Variants of a nanobody against a phosphopantetheine attachment site domain

The surface this nanobody covers is one face of a small helical domain, where greasy side chains sit among many acidic ones and a loop leads into one of the helices. The target is a phosphopantetheine attachment site domain from Alphaproteobacteria; domains of this family carry their phosphopantetheine group on a conserved serine. Both the structures and the verdicts below come out of computation, and nobody has measured them at the bench, so whether any of these designs binds is unknown. Residues are numbered sequentially along each chain, not by an antibody scheme.

Target sequence: MPAHDLTPRRCWDALLEAVTEILDDLGEEPGDMTRQTQINADLGLSSVEAIHLAITLENRLHIALRFEDLAVRDGDYVDDLALGEIHDFVLKSADIAVEAE

Starting nanobody sequence: QVQLQESGGGLVQAGGSLRLSCAASGNISGIEGIGWYRQAPGKERELVASISNRGRTFYADSVKGRFTISRDNAKNTVYLQMNSLKPEDTAVYYCAALDGSLGPFLALFRGEFDYWGQGTQVTVSS

The predicted pose of the binder on its target:
């Protein structure tokens, strides 16, 4: 359990580790993952796995993430998420918590 | 439209085992996953384990290595084998199902599964 400040690199690594853990449970190996990688279209993660990912991220990063803030893009519910979008959201949430010092 | 019936709860000594069952019925063709939540008195519900239609499993860190979720597709039944039980596992355990036909990430944004059973009490005494 990390006790130090979160950085963009650590948040990205935590995201990739969480995705990799979920895919390992299915015997699948992820290809190269980038900011453009879509969790449903490219990785095959469904609603169940998305909930698993969200819980895993909150646990590893020890922050509260309000995933409902990702629900709407341009007035419509999103139907997929890129890893970069999730990373940006995590950084935004962590910056708010860190800046309160 | 989806009904979930839990069974198998009860009183057990610490270190013991229980097996919970969740039978699903009704219009289950859109269900993407079934899982177990638990709620101890005065606490919020937490997802303990789940299994997807594709066989992907999830376990909360607090139960990993002790609990095993499995599915019998012929009976539309999901099982939670709970071993090495601790007093901290005492809770009402709820079976819940995720309806994927409502949208690929709707449950993530709502924070919980869509259909719920009535709950079964698990009590672990020291």

The prediction does not settle on a placement for the starting nanobody, so its contacts cannot be read. It serves as the first working design.

The first variant makes four changes in CDR3, the long third loop: L98→F + F105→K + A107→T + F109→W. With no reliable placement, what the old residues touch is unknown. Predicted affinity falls, and the working design stays. The new side chains have no readable contacts either, so the structure does not explain the drop; a charged lysine replacing an aromatic ring at 105 is one possible cause.

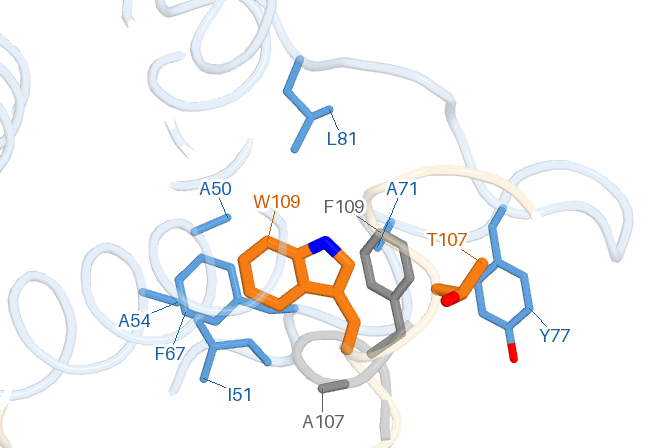
F109→W and A107→T near target residues A50, I51, A54, F67, A71, Y77 and L81, with the old side chains in gray, the new ones in orange and the target's residues in blue. In every panel, a dashed line is a polar contact in that particular model; the text follows the consensus of the predictions, so the two can differ.

The next variant pairs one CDR2 change with three in CDR3: S52→R + L98→R + P104→K + F105→L. Again the old contacts are unknown. The calculation disfavors it, and the working design is kept. Three new positive charges arrive at once, perhaps more than the loops can place well, but no contacts are available to test that idea.

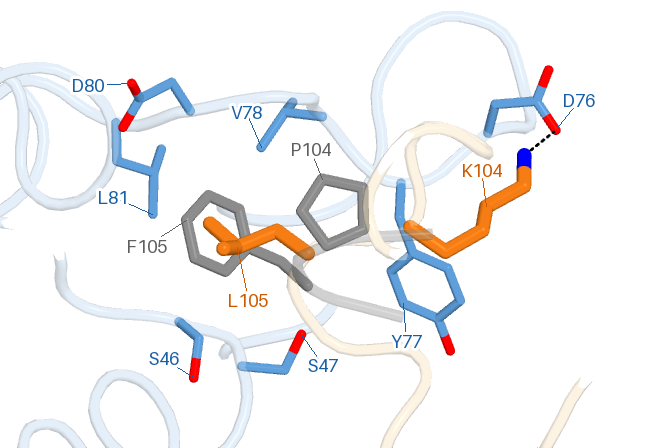
F105→L and P104→K near target residues S46, S47, D76, Y77, V78, D80 and L81.

Now four hydrophobic residues are exchanged for others, one in CDR2 and three in CDR3: F58→L + F105→I + L106→V + L108→F. Their earlier contacts are unreadable. The set is predicted to stabilize the complex by a large margin and becomes the working design. The binder now has a defined placement. L58 lies against the target's I22, D25, L26, E49 and H52; I105 against I39, D79, D80 and L81; V106 against Y77; and F108 among A50, L53, A54, F67, L81 and I86. Better-fitting hydrophobic shapes probably account for the gain, though the four changes cannot be separated.

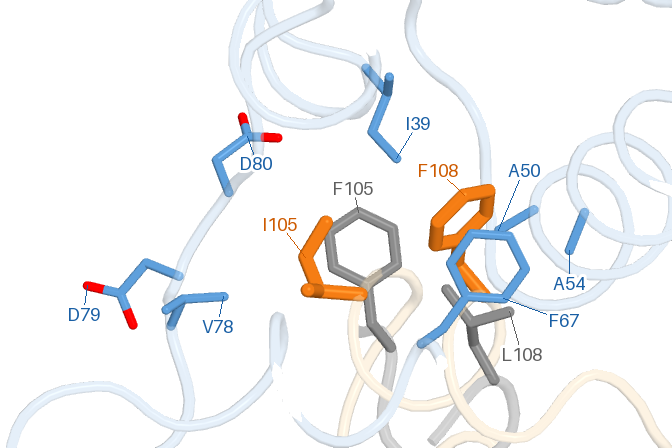
F105→I and L108→F near target residues I39, A50, A54, F67, V78, D79 and D80.

Two of those positions change again in L58→N + I105→F, which replaces the CDR2 leucine beside I22 and L26 and the CDR3 isoleucine beside I39 and L81. Predicted affinity falls steeply, the placement is lost, and the working design stands. Asparagine is polar where leucine met greasy neighbors, a likely part of the problem, while I105→F restores the bulkier starting residue.

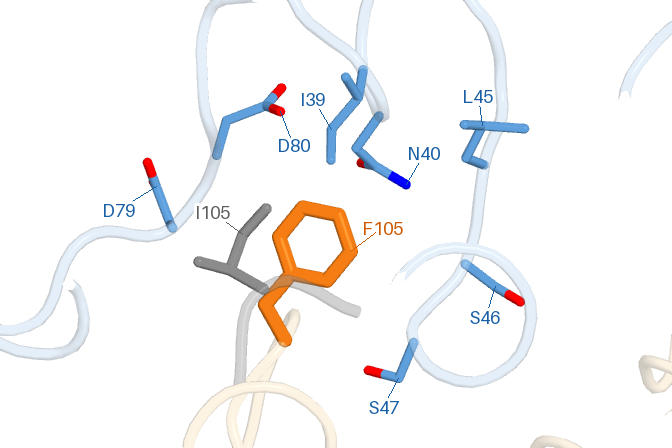
I105→F near target residues I39, N40, L45, S46, S47, D79 and D80.

The variant G100→S + P104→S stays within CDR3. G100 has no lasting contact with the target, while P104 rests on N40. The pair is predicted to weaken binding badly, and it is dropped. No dependable contacts remain to inspect. Serine is smaller and more polar than proline, which may matter at 104.

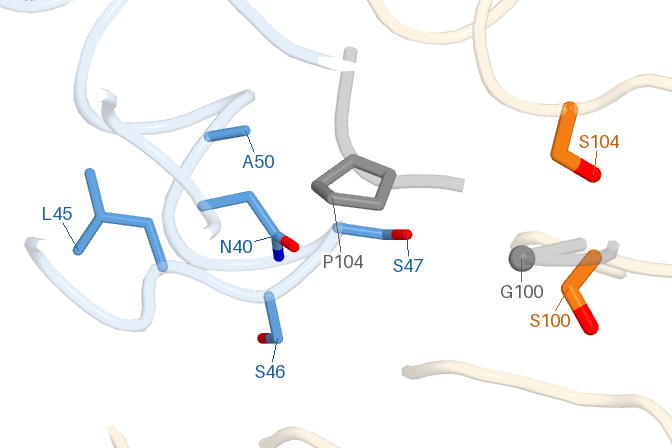
P104→S and G100→S, with the variant laid onto the earlier design's pose, near target residues N40, L45, S46, S47 and A50.

Next comes S52→V + R56→F + A107→F + F109→V. In CDR2, S52 only grazes V48 and E49, while R56 lies on L26 and forms salt bridges with E28 and E49. In CDR3, A107 touches I51, and F109 sits among F67, L70, A71, V78 and L81. The calculation strongly disfavors the set, so the working design is unchanged. The placement dissolves. Losing the positive charge of R56 beside two glutamates is a plausible contributor, but three other changes came with it.

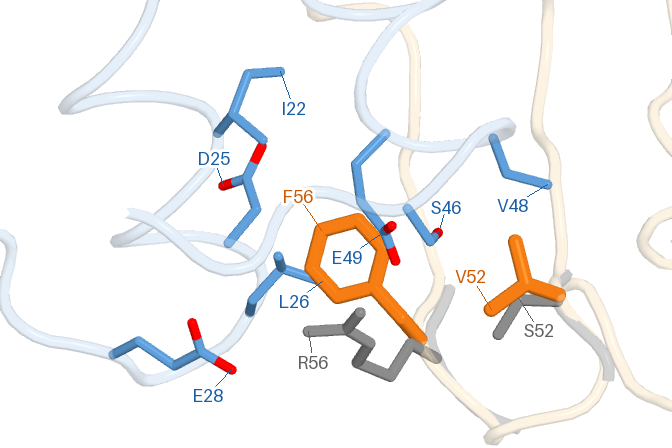
R56→F and S52→V, with the variant laid onto the earlier design's pose, near target residues I22, D25, L26, E28, S46, V48 and E49.

Another four-part variant is Y59→K + G100→Y + P104→M + F108→V. Y59 in CDR2 has only a slight touch on H52, and G100 has no steady partner; P104 meets N40, and F108 fills a hydrophobic area formed by A50, L53, A54, F67, L81 and I86. The complex is predicted to be greatly destabilized, and the variant goes no further. Its contacts cannot be trusted. Valine is much smaller than phenylalanine and probably fills that area less well.

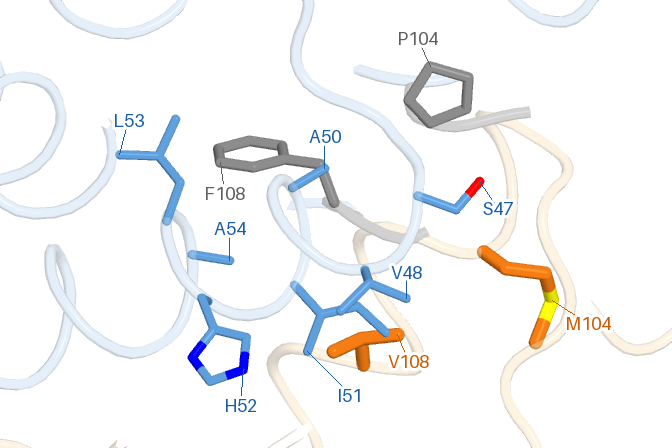
F108→V and P104→M, with the variant laid onto the earlier design's pose, near target residues S47, V48, A50, I51, H52, L53 and A54.

S50→E + L58→Y + G103→A + F108→I follows. S50 in CDR2 packs against H52 and hydrogen-bonds to it; L58 covers I22, D25, L26, E49 and H52; G103 brushes S47; F108 is in its hydrophobic area. Predicted affinity drops far below that of the working design, which remains in place. No confident contacts survive. A new glutamate facing a surface rich in acidic residues is one likely fault, though the combination hides its share.

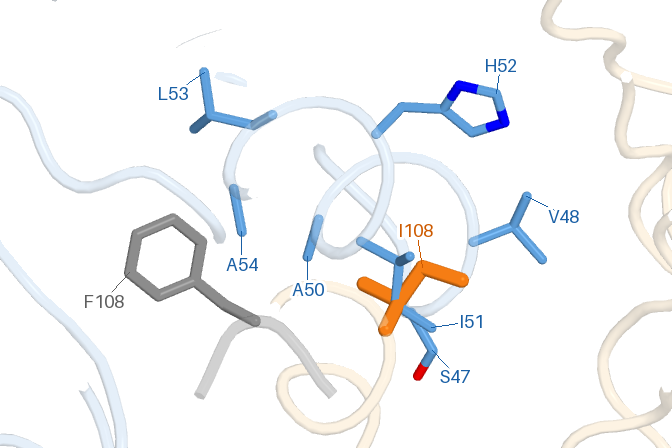
F108→I, with the variant laid onto the earlier design's pose, near target residues S47, V48, A50, I51, H52, L53 and A54.

The variant S50→E + S52→I + R56→P + A107→L touches the H52 contact of S50, the faint contacts of S52 with V48 and E49, the salt bridges of R56 to E28 and E49, and the packing of A107 on I51. It is predicted to weaken binding severely, and the working design holds. Once more the placement is gone. Proline cannot supply the charge that arginine offers those glutamates, which probably hurts.

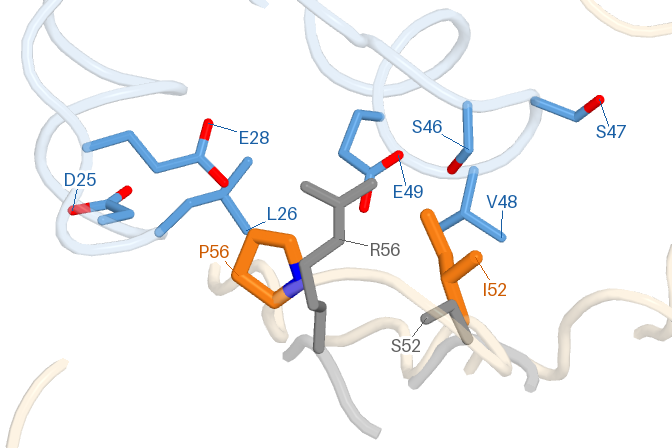
R56→P and S52→I, with the variant laid onto the earlier design's pose, near target residues D25, L26, E28, S46, S47, V48 and E49.

In L58→G + V106→A, both changes trim side chains: L58 from its place over I22, D25, L26, E49 and H52, and V106 from Y77. The pair is predicted to destabilize the complex, and it is not adopted. The placement survives here, and it shows G58 just grazing H52 and A106 without a steady partner. Binder residues L47 and S50 also lose contacts with H52, while binder D61 gains a salt bridge to target R60. Lost hydrophobic surface is the likely reason.

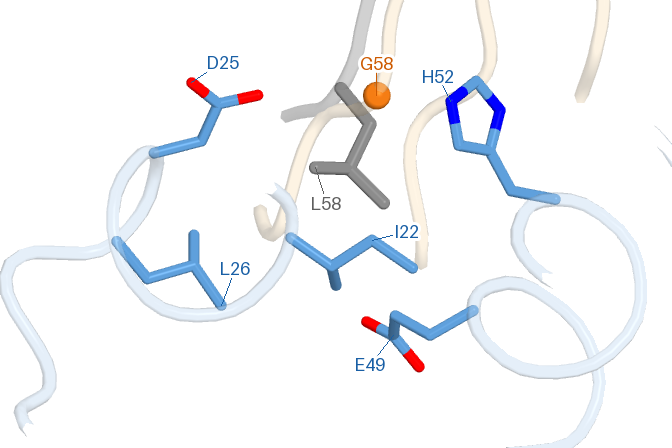
L58→G near target residues I22, D25, L26, E49 and H52.

The variant T57→V + Y59→H + G100→S + A107→G alters residues with modest roles: T57 lightly touches D25 and L26, Y59 lightly touches H52, G100 has no steady contact, and A107 packs on I51. Predicted affinity rises, and this becomes the working design. The new residues themselves touch little, with V57 near H52 and G107 near S47 and I51. Elsewhere S52 gains a hydrogen bond to E49 and R54 packs on L26, but L47 loses H52 and I55, and R56 loses its salt bridge to E28. The smaller G107 may let the loop settle better; the mixed contacts do not prove it.

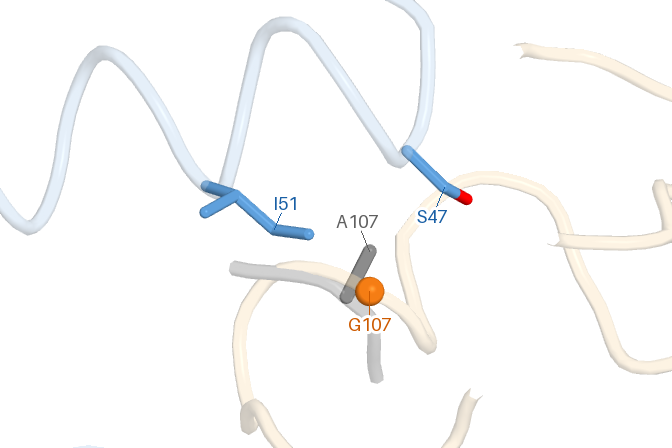
A107→G near target residues S47 and I51.

Two CDR3 changes come next, L98→P + F108→L. L98 lies on S47 and V48, and F108 on A50, A54, F67 and L81. The pair is favored by the calculation and is carried forward as the working design. P98 keeps both of its neighbors, while L108 keeps only A50 and F67. L47 now reaches I55, and S50 packs on H52, but hydrogen bonds from E32 and I105 to S47 disappear. The contact list does not clearly explain the gain; proline's stiffness may help hold the loop.

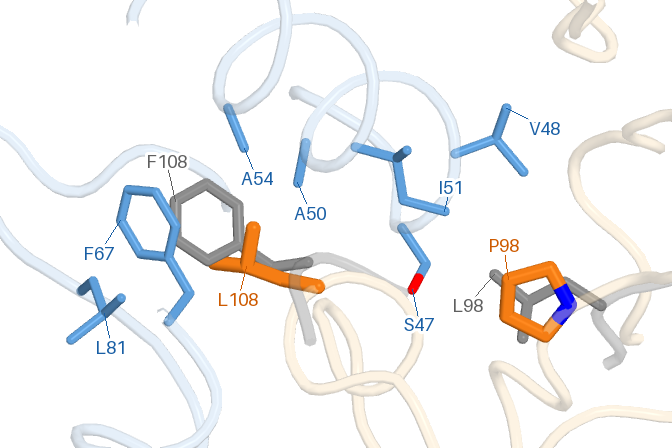
F108→L and L98→P near target residues S47, V48, A50, I51, A54, F67 and L81.

S50→Q + R56→M + E112→L + F113→I changes two residues in CDR2 and two late in CDR3. S50 hydrogen-bonds to H52; R56 now forms salt bridges with E21 and D25 and packs on I22, L26 and H52; E112 grazes Y77; F113 packs on it. The variant is predicted to weaken binding by a wide margin, leaving the working design as it was. Q50 shifts to V48 and I51, M56 still packs on the helix, and I113 still meets Y77. With so much packing retained, the lost charge pairing of R56 is the likeliest cost.

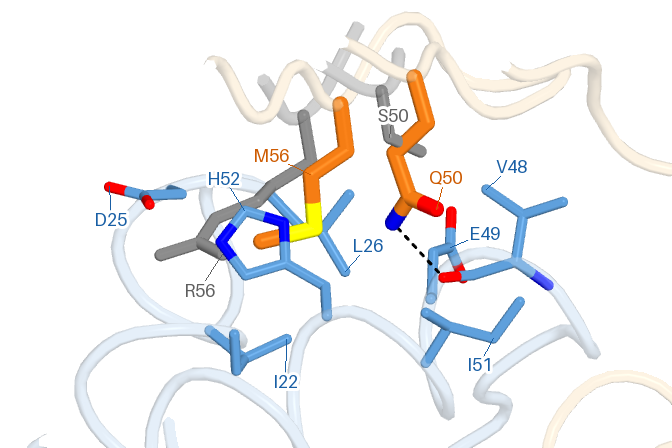
R56→M and S50→Q near target residues I22, D25, L26, V48, E49, I51 and H52.

For R54→Y + V57→I + P104→L + R110→S, the old CDR2 residue R54 has much to lose: salt bridges with E28 and E49, a side-chain hydrogen bond to the backbone of G44, and packing on L26. V57 brushes H52. In CDR3, P104 packs on N40 and D79 and shares a backbone hydrogen bond with S47, and R110 brushes E68. The calculation puts this variant far below the working design, which stays. No placement can be trusted. Removing two positive charges from an acidic surface probably contributes.

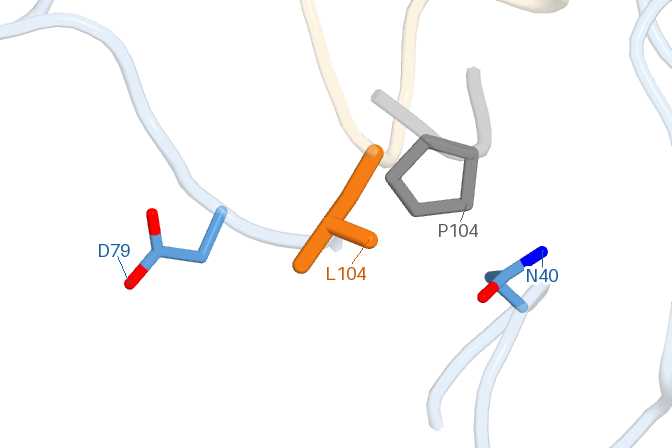
P104→L near target residues N40 and D79.

V57→T + L108→F returns two positions to residues they held earlier. V57 barely reaches H52; L108 packs on A50 and F67. Predicted affinity falls, so neither change is kept. T57 still only brushes H52, and F108 adds L81 to its contacts. But S50 no longer packs on H52, and F113 trades Y77 for I51. The larger ring at 108 may disturb its surroundings, so an added contact there is no guarantee of a gain.

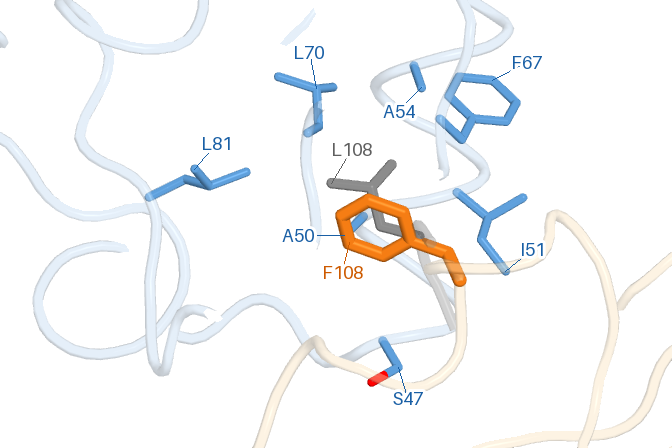
L108→F near target residues S47, A50, I51, A54, F67, L70 and L81.

In R56→T + S100→Y + P104→K + G107→W, the old residues are R56 with its salt bridges to E21 and D25, S100 with no steady contact, P104 beside N40 and D79, and G107 with a backbone hydrogen bond to S47. The set is predicted to destabilize the complex heavily and is discarded. T56 keeps some packing and hydrogen-bonds to H52, Y100 finds S47, and W107 lies on A71 and L81, but K104 merely grazes D79. These new contacts evidently do not compensate, perhaps because the charge pairing of R56 is gone.

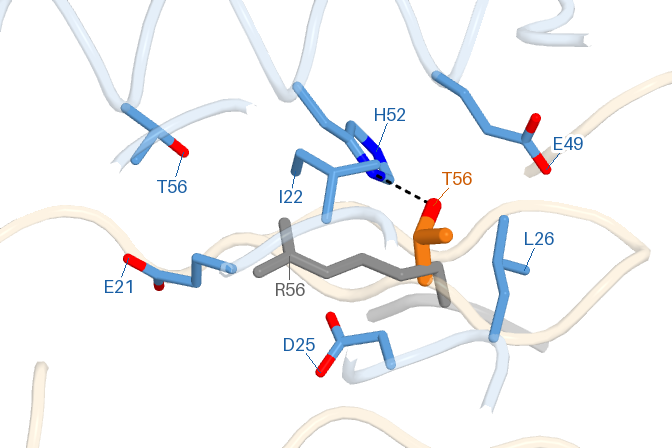
R56→T near target residues E21, I22, D25, L26, E49, H52 and T56.

R54→M + L108→Y + F109→Y + F113→S replaces the arginine bridging to E28 and E49, the leucine on A50 and F67, the phenylalanine among F67, E68, L70, A71 and V78, and the phenylalanine on Y77. Predicted affinity collapses, and the working design is retained. The contacts are no longer readable. Methionine has no charge to offer the glutamates, and the other changes add polarity in greasy places; any of these could be responsible.

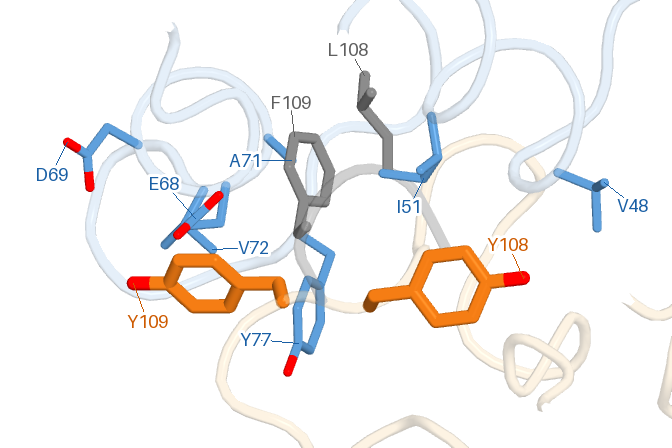
F109→Y and L108→Y near target residues V48, I51, E68, D69, A71, V72 and Y77.

The last variant is G33→A + L58→F + L108→F + E112→G. G33 in CDR1 grazes V48, L58 now packs on H52 and I55, L108 meets A50 and F67, and E112 brushes Y77. The calculation disfavors it strongly, and it is set aside. The placement is lost, so the contacts cannot single out a cause, though two larger rings in fitted positions may crowd the interface.

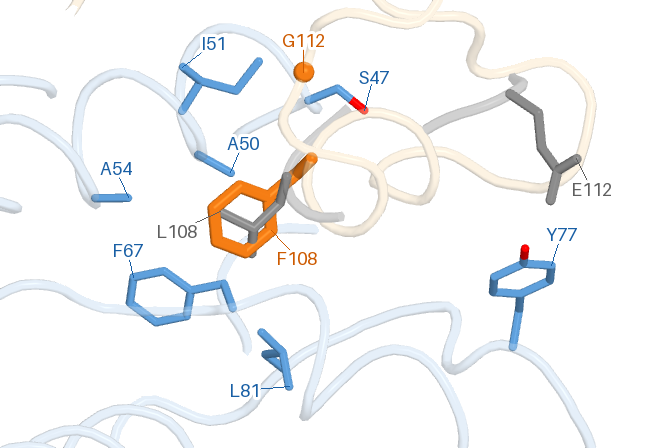
L108→F and E112→G near target residues S47, A50, I51, A54, F67, Y77 and L81.

The best design is therefore the one made by L98→P + F108→L, which also carries the earlier accepted changes. It is predicted to bind far better than the start, with moderate confidence in its interface. Position 108 is back to its starting leucine.

Final nanobody sequence: QVQLQESGGGLVQAGGSLRLSCAASGNISGIEGIGWYRQAPGKERELVASISNRGRVLHADSVKGRFTISRDNAKNTVYLQMNSLKPEDTAVYYCAAPDSSLGPIVGLFRGEFDYWGQGTQVTVSS

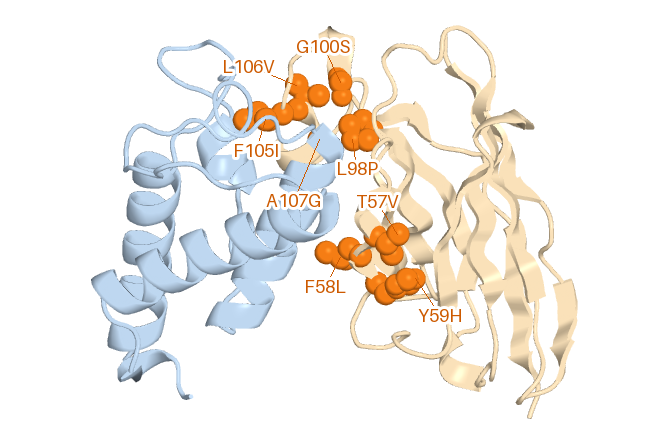
The whole final complex, with the target in pale blue, the binder in pale orange and the side chains that differ from the start as orange spheres.

What does this target want from a binder? Every variant changed at least two residues, so these lessons are leanings, not proofs. The predictions favor arginines at 54 and 56 in CDR2, facing E21, D25, E28 and E49; every variant that replaced either one fell far behind. They favor a small serine at 50, near H52, over glutamate or glutamine, and leucine at 58 over polar, aromatic or missing side chains.

In CDR3, the predictions favor proline at 104, where serine, methionine, leucine and lysine all appeared in losing sets, and isoleucine at 105, against I39 and L81. Phenylalanine at 109 suits the greasy patch around F67, L70 and A71 better than valine, tyrosine or tryptophan seem to. At 108, leucine is the current choice, but phenylalanine was also part of a large gain, so the preference is tentative. Position 107 appears to want something very small, since glycine came in with a gain and bulky residues only with losses. Proline at 98 is favored, though its own share is unknown.

What to avoid, on these predictions, is giving up positive charge opposite the acidic helices, adding negative charge at 50, and putting bulk where the loop runs close to S47.